Mutating a nanobody against ribulose-phosphate 3-epimerase

The target is ribulose-phosphate 3-epimerase from Enterococcaceae: MSKNVIMPSLFGADISELKKEVTPLRGLGIDILHVDMMDGSFVPNIAFGPSQVADLKRSLPFMFDVHMMVENPDKFIPDLVKAGVEFISVHQEATPHLLKSIQLIKALGAKAGVVLNPGTPINTLEVVIDEVDYVLIMTVNPGVGGQQLYTPIYKKIAALKKMIGSRSVAIQVDGGVNVKNSRKCQEAGANWFVVGSFMFSGDPQANLQALNHSLK

The starting nanobody, numbered sequentially along its chain: QWQLVESGGGLVQAGGSLRLSCTASGRTSSVSRIGWYRQTAGNEREWVAFINVAGATTYADSVKGRFTISRDNAKNTVYLQMNSLKPEDTAVYYCAREEFSLEEGVPYTYWGQGTPVTVSS

The predicted pose of the binder on its target:
Amino acid sequence: MSKNVIMPSLFGADISELKKEVTPLRGLGIDILHVDMMDGSFVPNIAFGPSQVADLKRSLPFMFDVHMMVENPDKFIPDLVKAGVEFISVHQEATPHLLKSIQLIKALGAKAGVVLNPGTPINTLEVVIDEVDYVLIMTVNPGVGGQQLYTPIYKKIAALKKMIGSRSVAIQVDGGVNVKNSRKCQEAGANWFVVGSFMFSGDPQANLQALNHSLK
Amino acid sequence: QWQLVESGGGLVQAGGSLRLSCTASGRTSSVSRIGWYRQTAGNEREWVAFINVAGATTYADSVKGRFTISRDNAKNTVYLQMNSLKPEDTAVYYCAREEFSLEEGVPYTYWGQGTPVTVSS
């Protein structure tokens, strides 16, 4: 039975108070934080470089899932692994050498993820699916918070679940995930849920309880 | 084979101190994601403290300021220094390593056998 994994996104938290905002979640069954790297070129925002991720890893008592929204991701991967990052995902659209990036992540000892923007078809993964540990399906355009989930993405999740078959590959979703849509993502085949603005708007403990209830 | 072994428990008077140890053996390369938990009779295990792979620590409110978790990678050992002990700290203390199962898609915790601590008034 697949268990749901909720991964609070630091992008949805107050950057000036990150430790205060996320540390209480540690005792509530949250083990993994989603951390966005953005270079201002692949997406129209700039966030956490490799040294900042390393600083955060020394301060925030969690496993890290780093989502690399950067061009030429391979040059940053060794620094992230050296910092102790456990999960690293790269965009299919960010490199013509996706297999090389996946192999690099795995060779360095981290779990390798591949990210697809909303418009990128799943068939780009057909040949490499045996090499990845998880796939992130973006449900909104990357790099901007607070968007509503793009509901046509549910059929993309379902098609990916069929392609994965019996393989041990997780399906992660990110973008506008909340109590109103999380179960539909789960029913389509997702089991990893990145939650940003919903998690940190109001009381995170209450929001986490509501998400767990909607996912059953 | 990989295992966690707790030690350092015992009987201590209120206000006293104990240091618990959690030693990993076998195929492990380090004690990288270790939590301490405690359990009283008839209750579920209560989380106490955690240390991540990079050394970040956090504590339950009930022990903050009195307990300190630390790691010695050379000895494959995590310590829980317990100061200013109270009778309500009486419990069996367990160390646990967090792992992530890609097969099941979930985190899980591997437990040691436990070490009893009794704090007398």

All structures and binding effects here come from computation rather than measurement.

What is the net effect on binding of L102V+G105D? In the binder's CDR3, Leu102 rests against target Lys111, Asp133 and Trp192, and the Gly105 backbone hydrogen-bonds to that tryptophan. A net loss is predicted. The design has no reliable pose, so contacts cannot explain why.

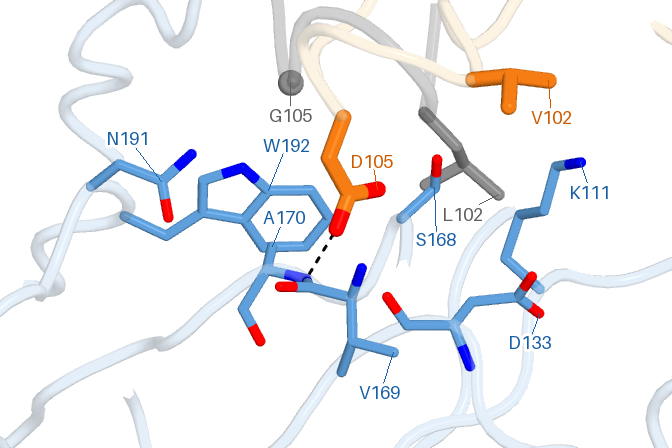
L102V+G105D near target Lys111, Asp133 and Trp192, with old side chains gray, new ones orange and target residues blue. Each close-up shows one of several predicted models, with close polar atoms joined by dashes; some don't hold up in repeat predictions, and the text doesn't count them.

Could A54I, where the CDR2 alanine touches target Lys57 and Arg58, cost the binder some grip? No, the modelled grip tightens, and this design becomes the parent sequence. Ile54 meets target Val81 instead. Binder Val31 gains target Met63, Glu86 and Phe87, while binder Arg33 leaves that methionine. The larger hydrophobic side chain seems to favor a shifted pose.

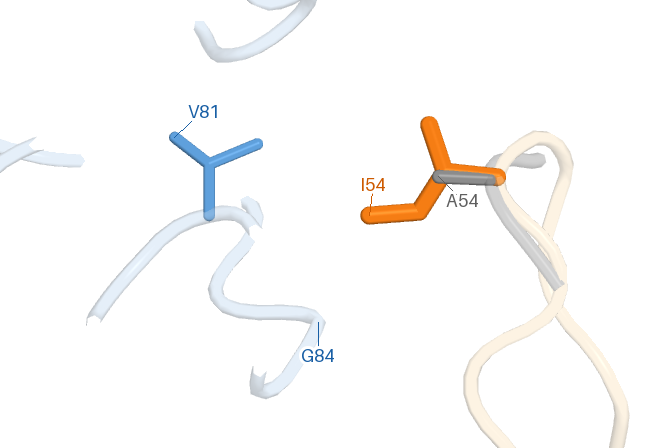
A54I near target Val81 and Gly84, with the old binder laid onto the new pose.

How does I54A+G105S affect binding strength? Binder Ile54 contacts target Val81, and Gly105 grazes target Lys3 and Val5. Predicted strength decreases sharply, with no dependable pose. Since this is the starting sequence plus G105S, the serine may add to the cost of losing isoleucine.

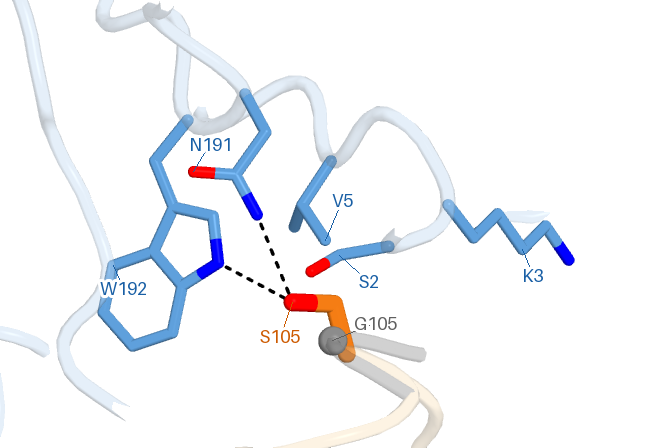
G105S near target Lys3, Val5 and Trp192.

What is the net effect of N52Y+E104K? Binder Asn52 hydrogen-bonds to the target's Gly84 backbone, and Glu104 brushes target Ser2 and Lys3. A large loss is computed. Tyr52 bonds to target Lys57 and Lys104 stays peripheral, while binder Val31 loses target Met63 and Phe87. Disturbed packing may outweigh the new bonding.

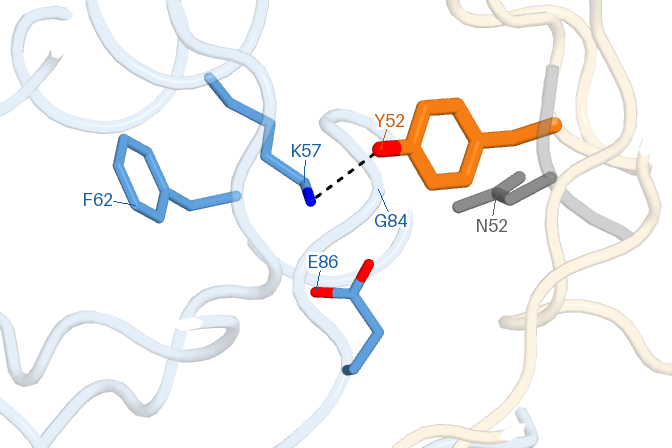
N52Y near target Lys57, Phe62 and Gly84.

Could R33F+Y59V weaken the binder's hold? Its Arg33 bonds to the backbone of target Pro61 and Phe62, despite the target's positive Arg26 and Lys57 nearby. Its Tyr59 shares a backbone hydrogen bond with target Arg58. Yes, the predicted hold loosens greatly, and no clear pose emerges. Phenylalanine cannot supply arginine's hydrogen bonds, though either mutation could be responsible.

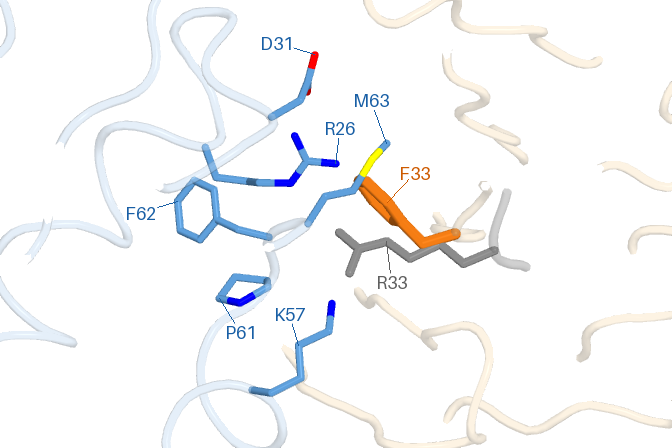
R33F near target Arg26, Lys57, Pro61 and Phe62.

What does L102I, at the leucine against target Lys111, Asp133 and Trp192, do to binding strength? Computed strength is essentially unaffected, and the parent sequence stays. Ile102 keeps those partners and adds target Phe87, suggesting that either hydrophobic shape fits.

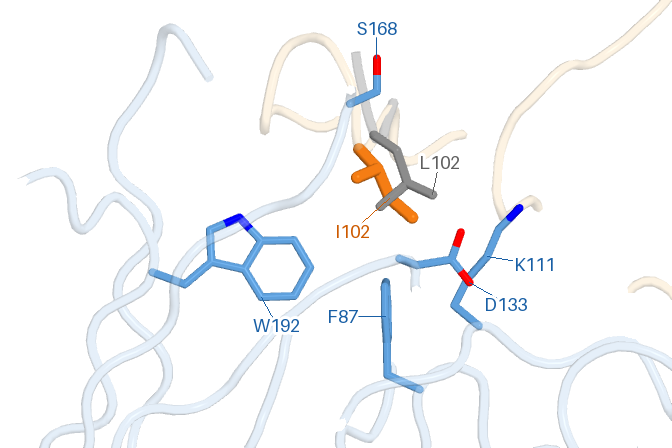
L102I near target Phe87, Lys111, Asp133 and Trp192.

What net change follows F100L, where the binder's ring sits among target Val5, Ile32, Met63, Phe87 and Trp192? A large loss of binding is predicted. The design cannot be placed with confidence, but leucine is probably too small to fill this hydrophobic patch as the ring does.

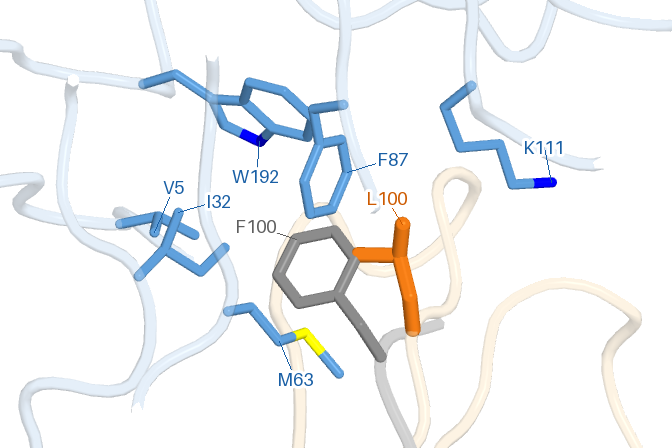
F100L among target Val5, Ile32, Met63, Phe87 and Trp192.

Could T58S+G105N cost some grip? Binder Thr58 bonds to the target's Lys57 backbone and lies against its Arg58 and Ser59, while Gly105 skims target Lys3 and Val5. Yes, the expected grip is much looser, with no trustworthy pose. Losing threonine's methyl group or glycine's flexibility could each contribute.

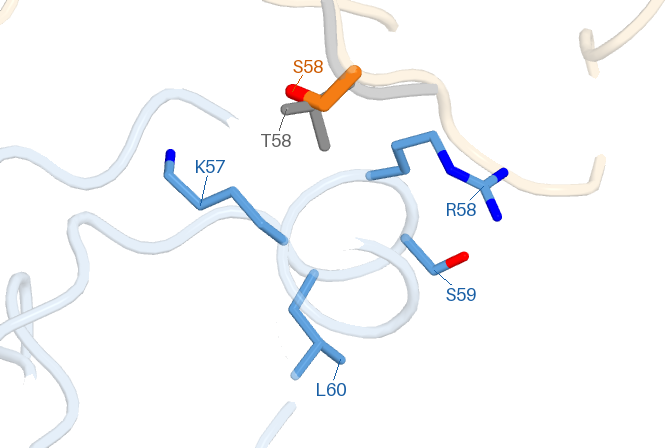
T58S near target Lys57, Arg58 and Ser59.

What is the impact of V31D+Y59D? Binder Val31 contacts target Met63, Glu86, Phe87 and Lys111, and Tyr59 pairs backbones with target Arg58. Modelled binding strength falls steeply, and the pose is uncertain. A negative charge beside the target's glutamate and hydrophobic residues may be costly, but neither mutation is tested alone.

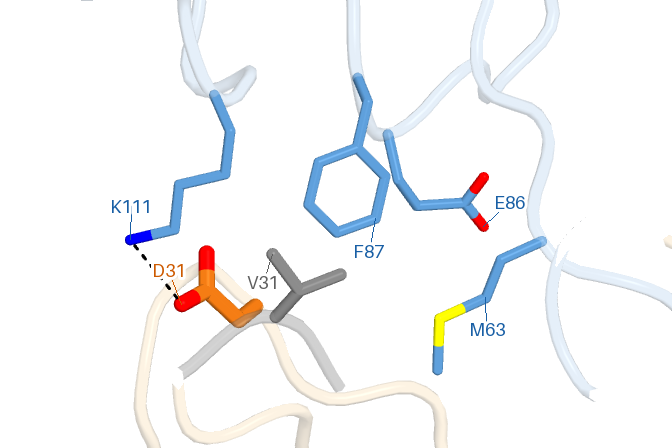
V31D near target Met63, Glu86, Phe87 and Lys111.

What is the net effect of R33W, at the CDR1 arginine that bonds to the backbone of target Pro61 and Phe62? The prediction is a large loss of binding, without a reliable pose. A rigid ring probably cannot reproduce arginine's long, polar reach.

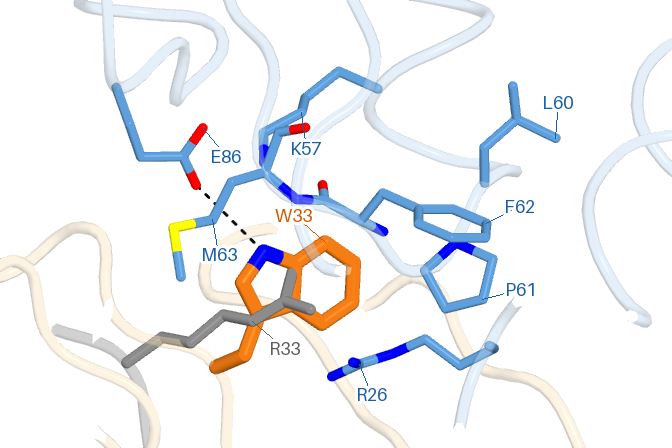
R33W near target Pro61, Phe62 and Met63.

Could F100Y+V106Y cost some grip? Binder Phe100 occupies the target's hydrophobic patch, and Val106 touches target Lys3. Yes, the predicted grip loosens greatly, leaving no clear pose. A buried hydroxyl at 100 or extra bulk at 106 could be responsible.

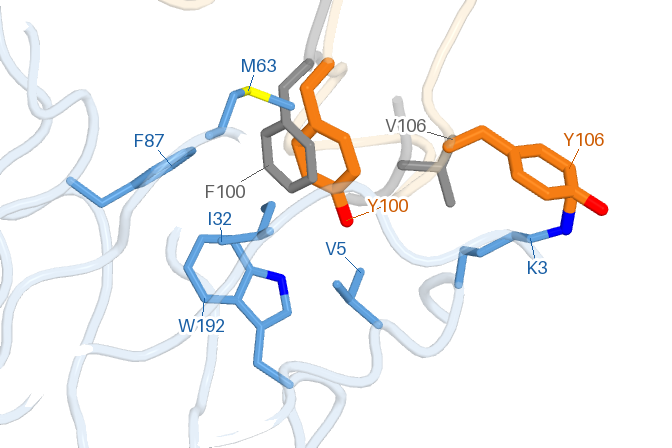
F100Y+V106Y near target Lys3, Ile32, Phe87 and Trp192.

How does I54N+T58S affect binding strength? Binder Ile54 meets target Val81, and Thr58 lies along target Lys57 to Ser59. Computed strength drops sharply, with no dependable pose. Both mutations remove nonpolar surface, which may weaken CDR2 packing.

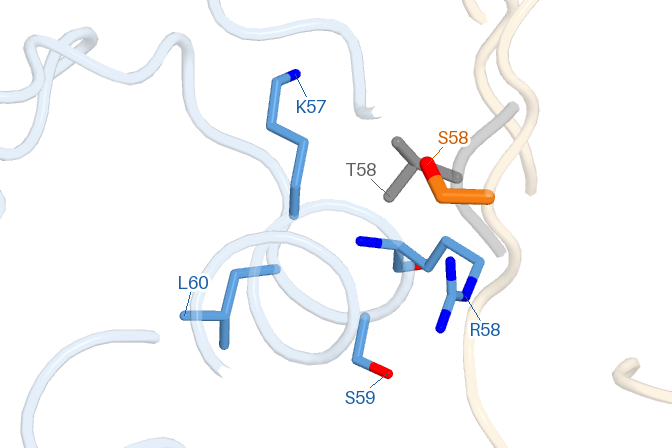
T58S near target Lys57, Arg58 and Ser59, with the variant laid onto the earlier pose.

What is the net effect of T57W, at a CDR2 threonine in faint contact with target Arg58? A net loss in binding is predicted. Trp57 lies against that arginine and binder Ser30 gains a hydrogen bond to target Lys111, so the contacts leave the loss unexplained.

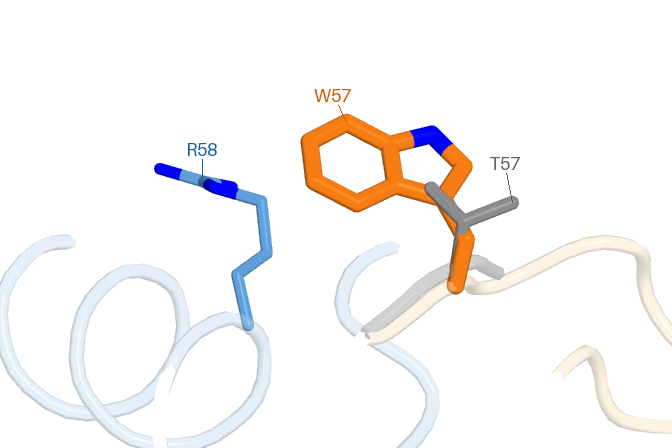
T57W beside target Arg58.

Could E103L+P107F cost some grip? Binder Glu103 grazes target Ser168, and Pro107 rests on target Asp31. No, the modelled grip tightens greatly, and this becomes the parent sequence. Leu103 stays peripheral, while Phe107 adds target Met63. Wider hydrophobic coverage may outweigh lost hydrogen bonds from binder Arg33 and Asn52, though neither mutation is isolated.

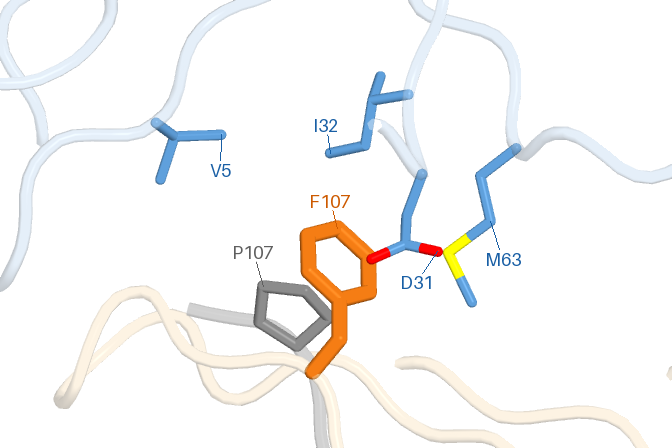
P107F near target Asp31 and Met63.

What is the impact of V106D+F107H? Binder Val106 touches target Lys3, and Phe107 covers target Asp31 and Met63. Predicted strength decreases greatly. Asp106 keeps the lysine, and His107 bonds to the aspartate but loses the methionine. Polar contacts seem a poor exchange for nonpolar packing here.

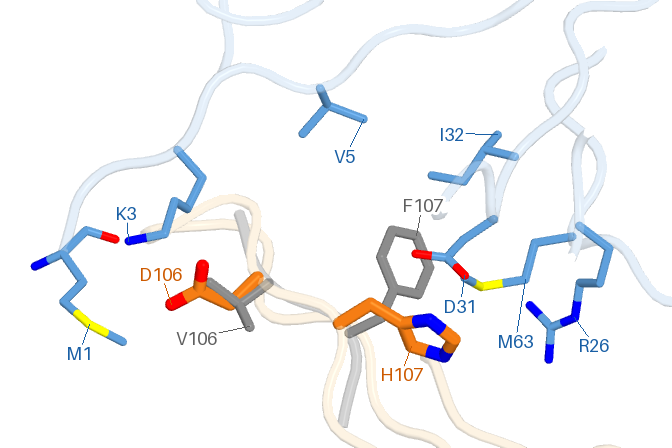
V106D+F107H near target Lys3, Asp31 and Met63.

What net change follows S30D+E98Y? Binder Ser30 brushes target Lys111, and Glu98 forms a salt bridge with target Arg26. A large loss is computed, with no reliable pose. Removing the bridge is a plausible cause, but S30D may contribute.

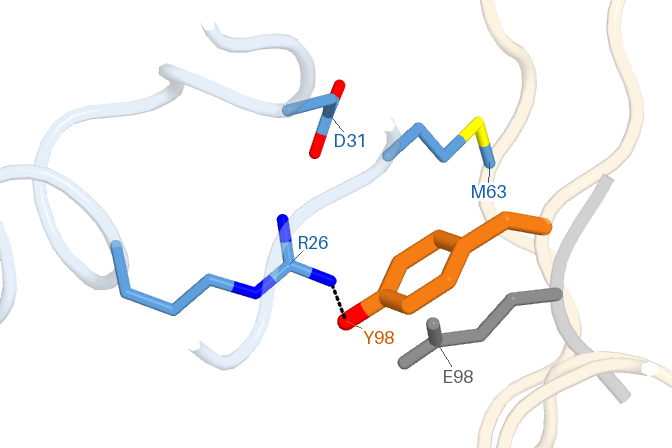
E98Y near target Arg26, Asp31 and Met63.

Could R33S, at the arginine bonded to the target's Pro61 backbone, loosen the grip? Yes, the expected grip is far looser and the pose uncertain. Small and bulky replacements both fare badly, suggesting that arginine's reach and hydrogen bonding matter.

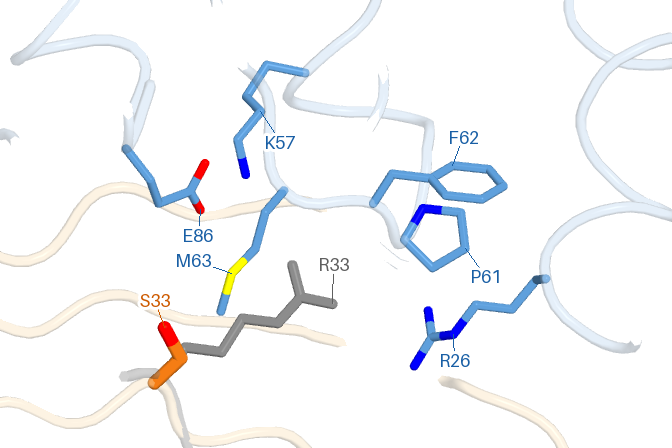
R33S near target Pro61 and Phe62, with the variant laid onto the earlier pose.

How does A56T, where alanine skims target Lys82, Ala83 and Gly84, affect binding strength? Modelled strength falls steeply. Thr56 gains hydrogen bonds to the backbone of target Lys82 and Gly84, so the contacts do not explain the result.

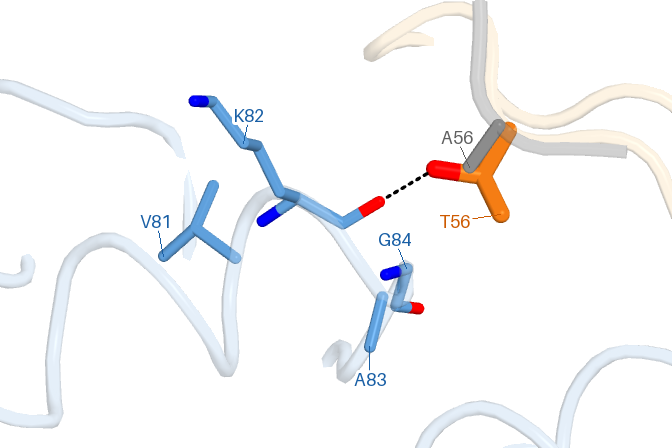
A56T near target Lys82, Ala83 and Gly84.

The best design, A54I+E103L+P107F, is predicted to bind far better than the start: QWQLVESGGGLVQAGGSLRLSCTASGRTSSVSRIGWYRQTAGNEREWVAFINVIGATTYADSVKGRFTISRDNAKNTVYLQMNSLKPEDTAVYYCAREEFSLLEGVFYTYWGQGTPVTVSS

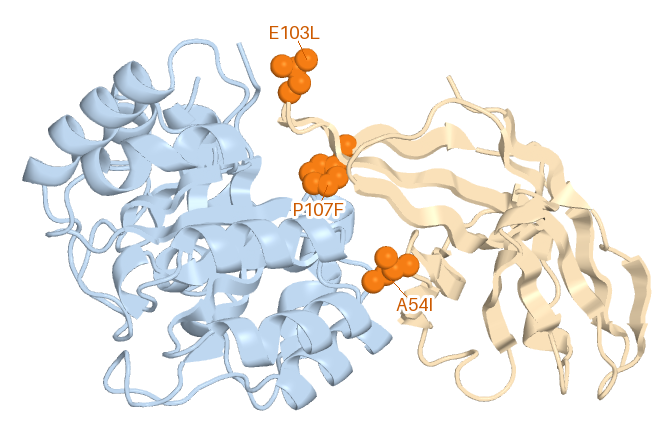
The final complex, with the target pale blue, the binder pale orange and mutated side chains as orange spheres.

The predictions favor a hydrophobic center on the binder: Phe100 among target Val5, Ile32, Met63, Phe87 and Trp192, flanked by binder Val31, leucine or isoleucine at 102, and Phe107, introduced together with Leu103. They also favor binder Ile54 against target Val81, and keeping the polar links from binder Arg33 and Thr58 to the target backbone and from binder Glu98 to target Arg26. They argue against replacing binder Arg33, shrinking Phe100 or enlarging Ala56 and Thr57. Paired mutations also suggest keeping binder Gly105 and avoiding polar replacements at 31, 54, 106 and 107.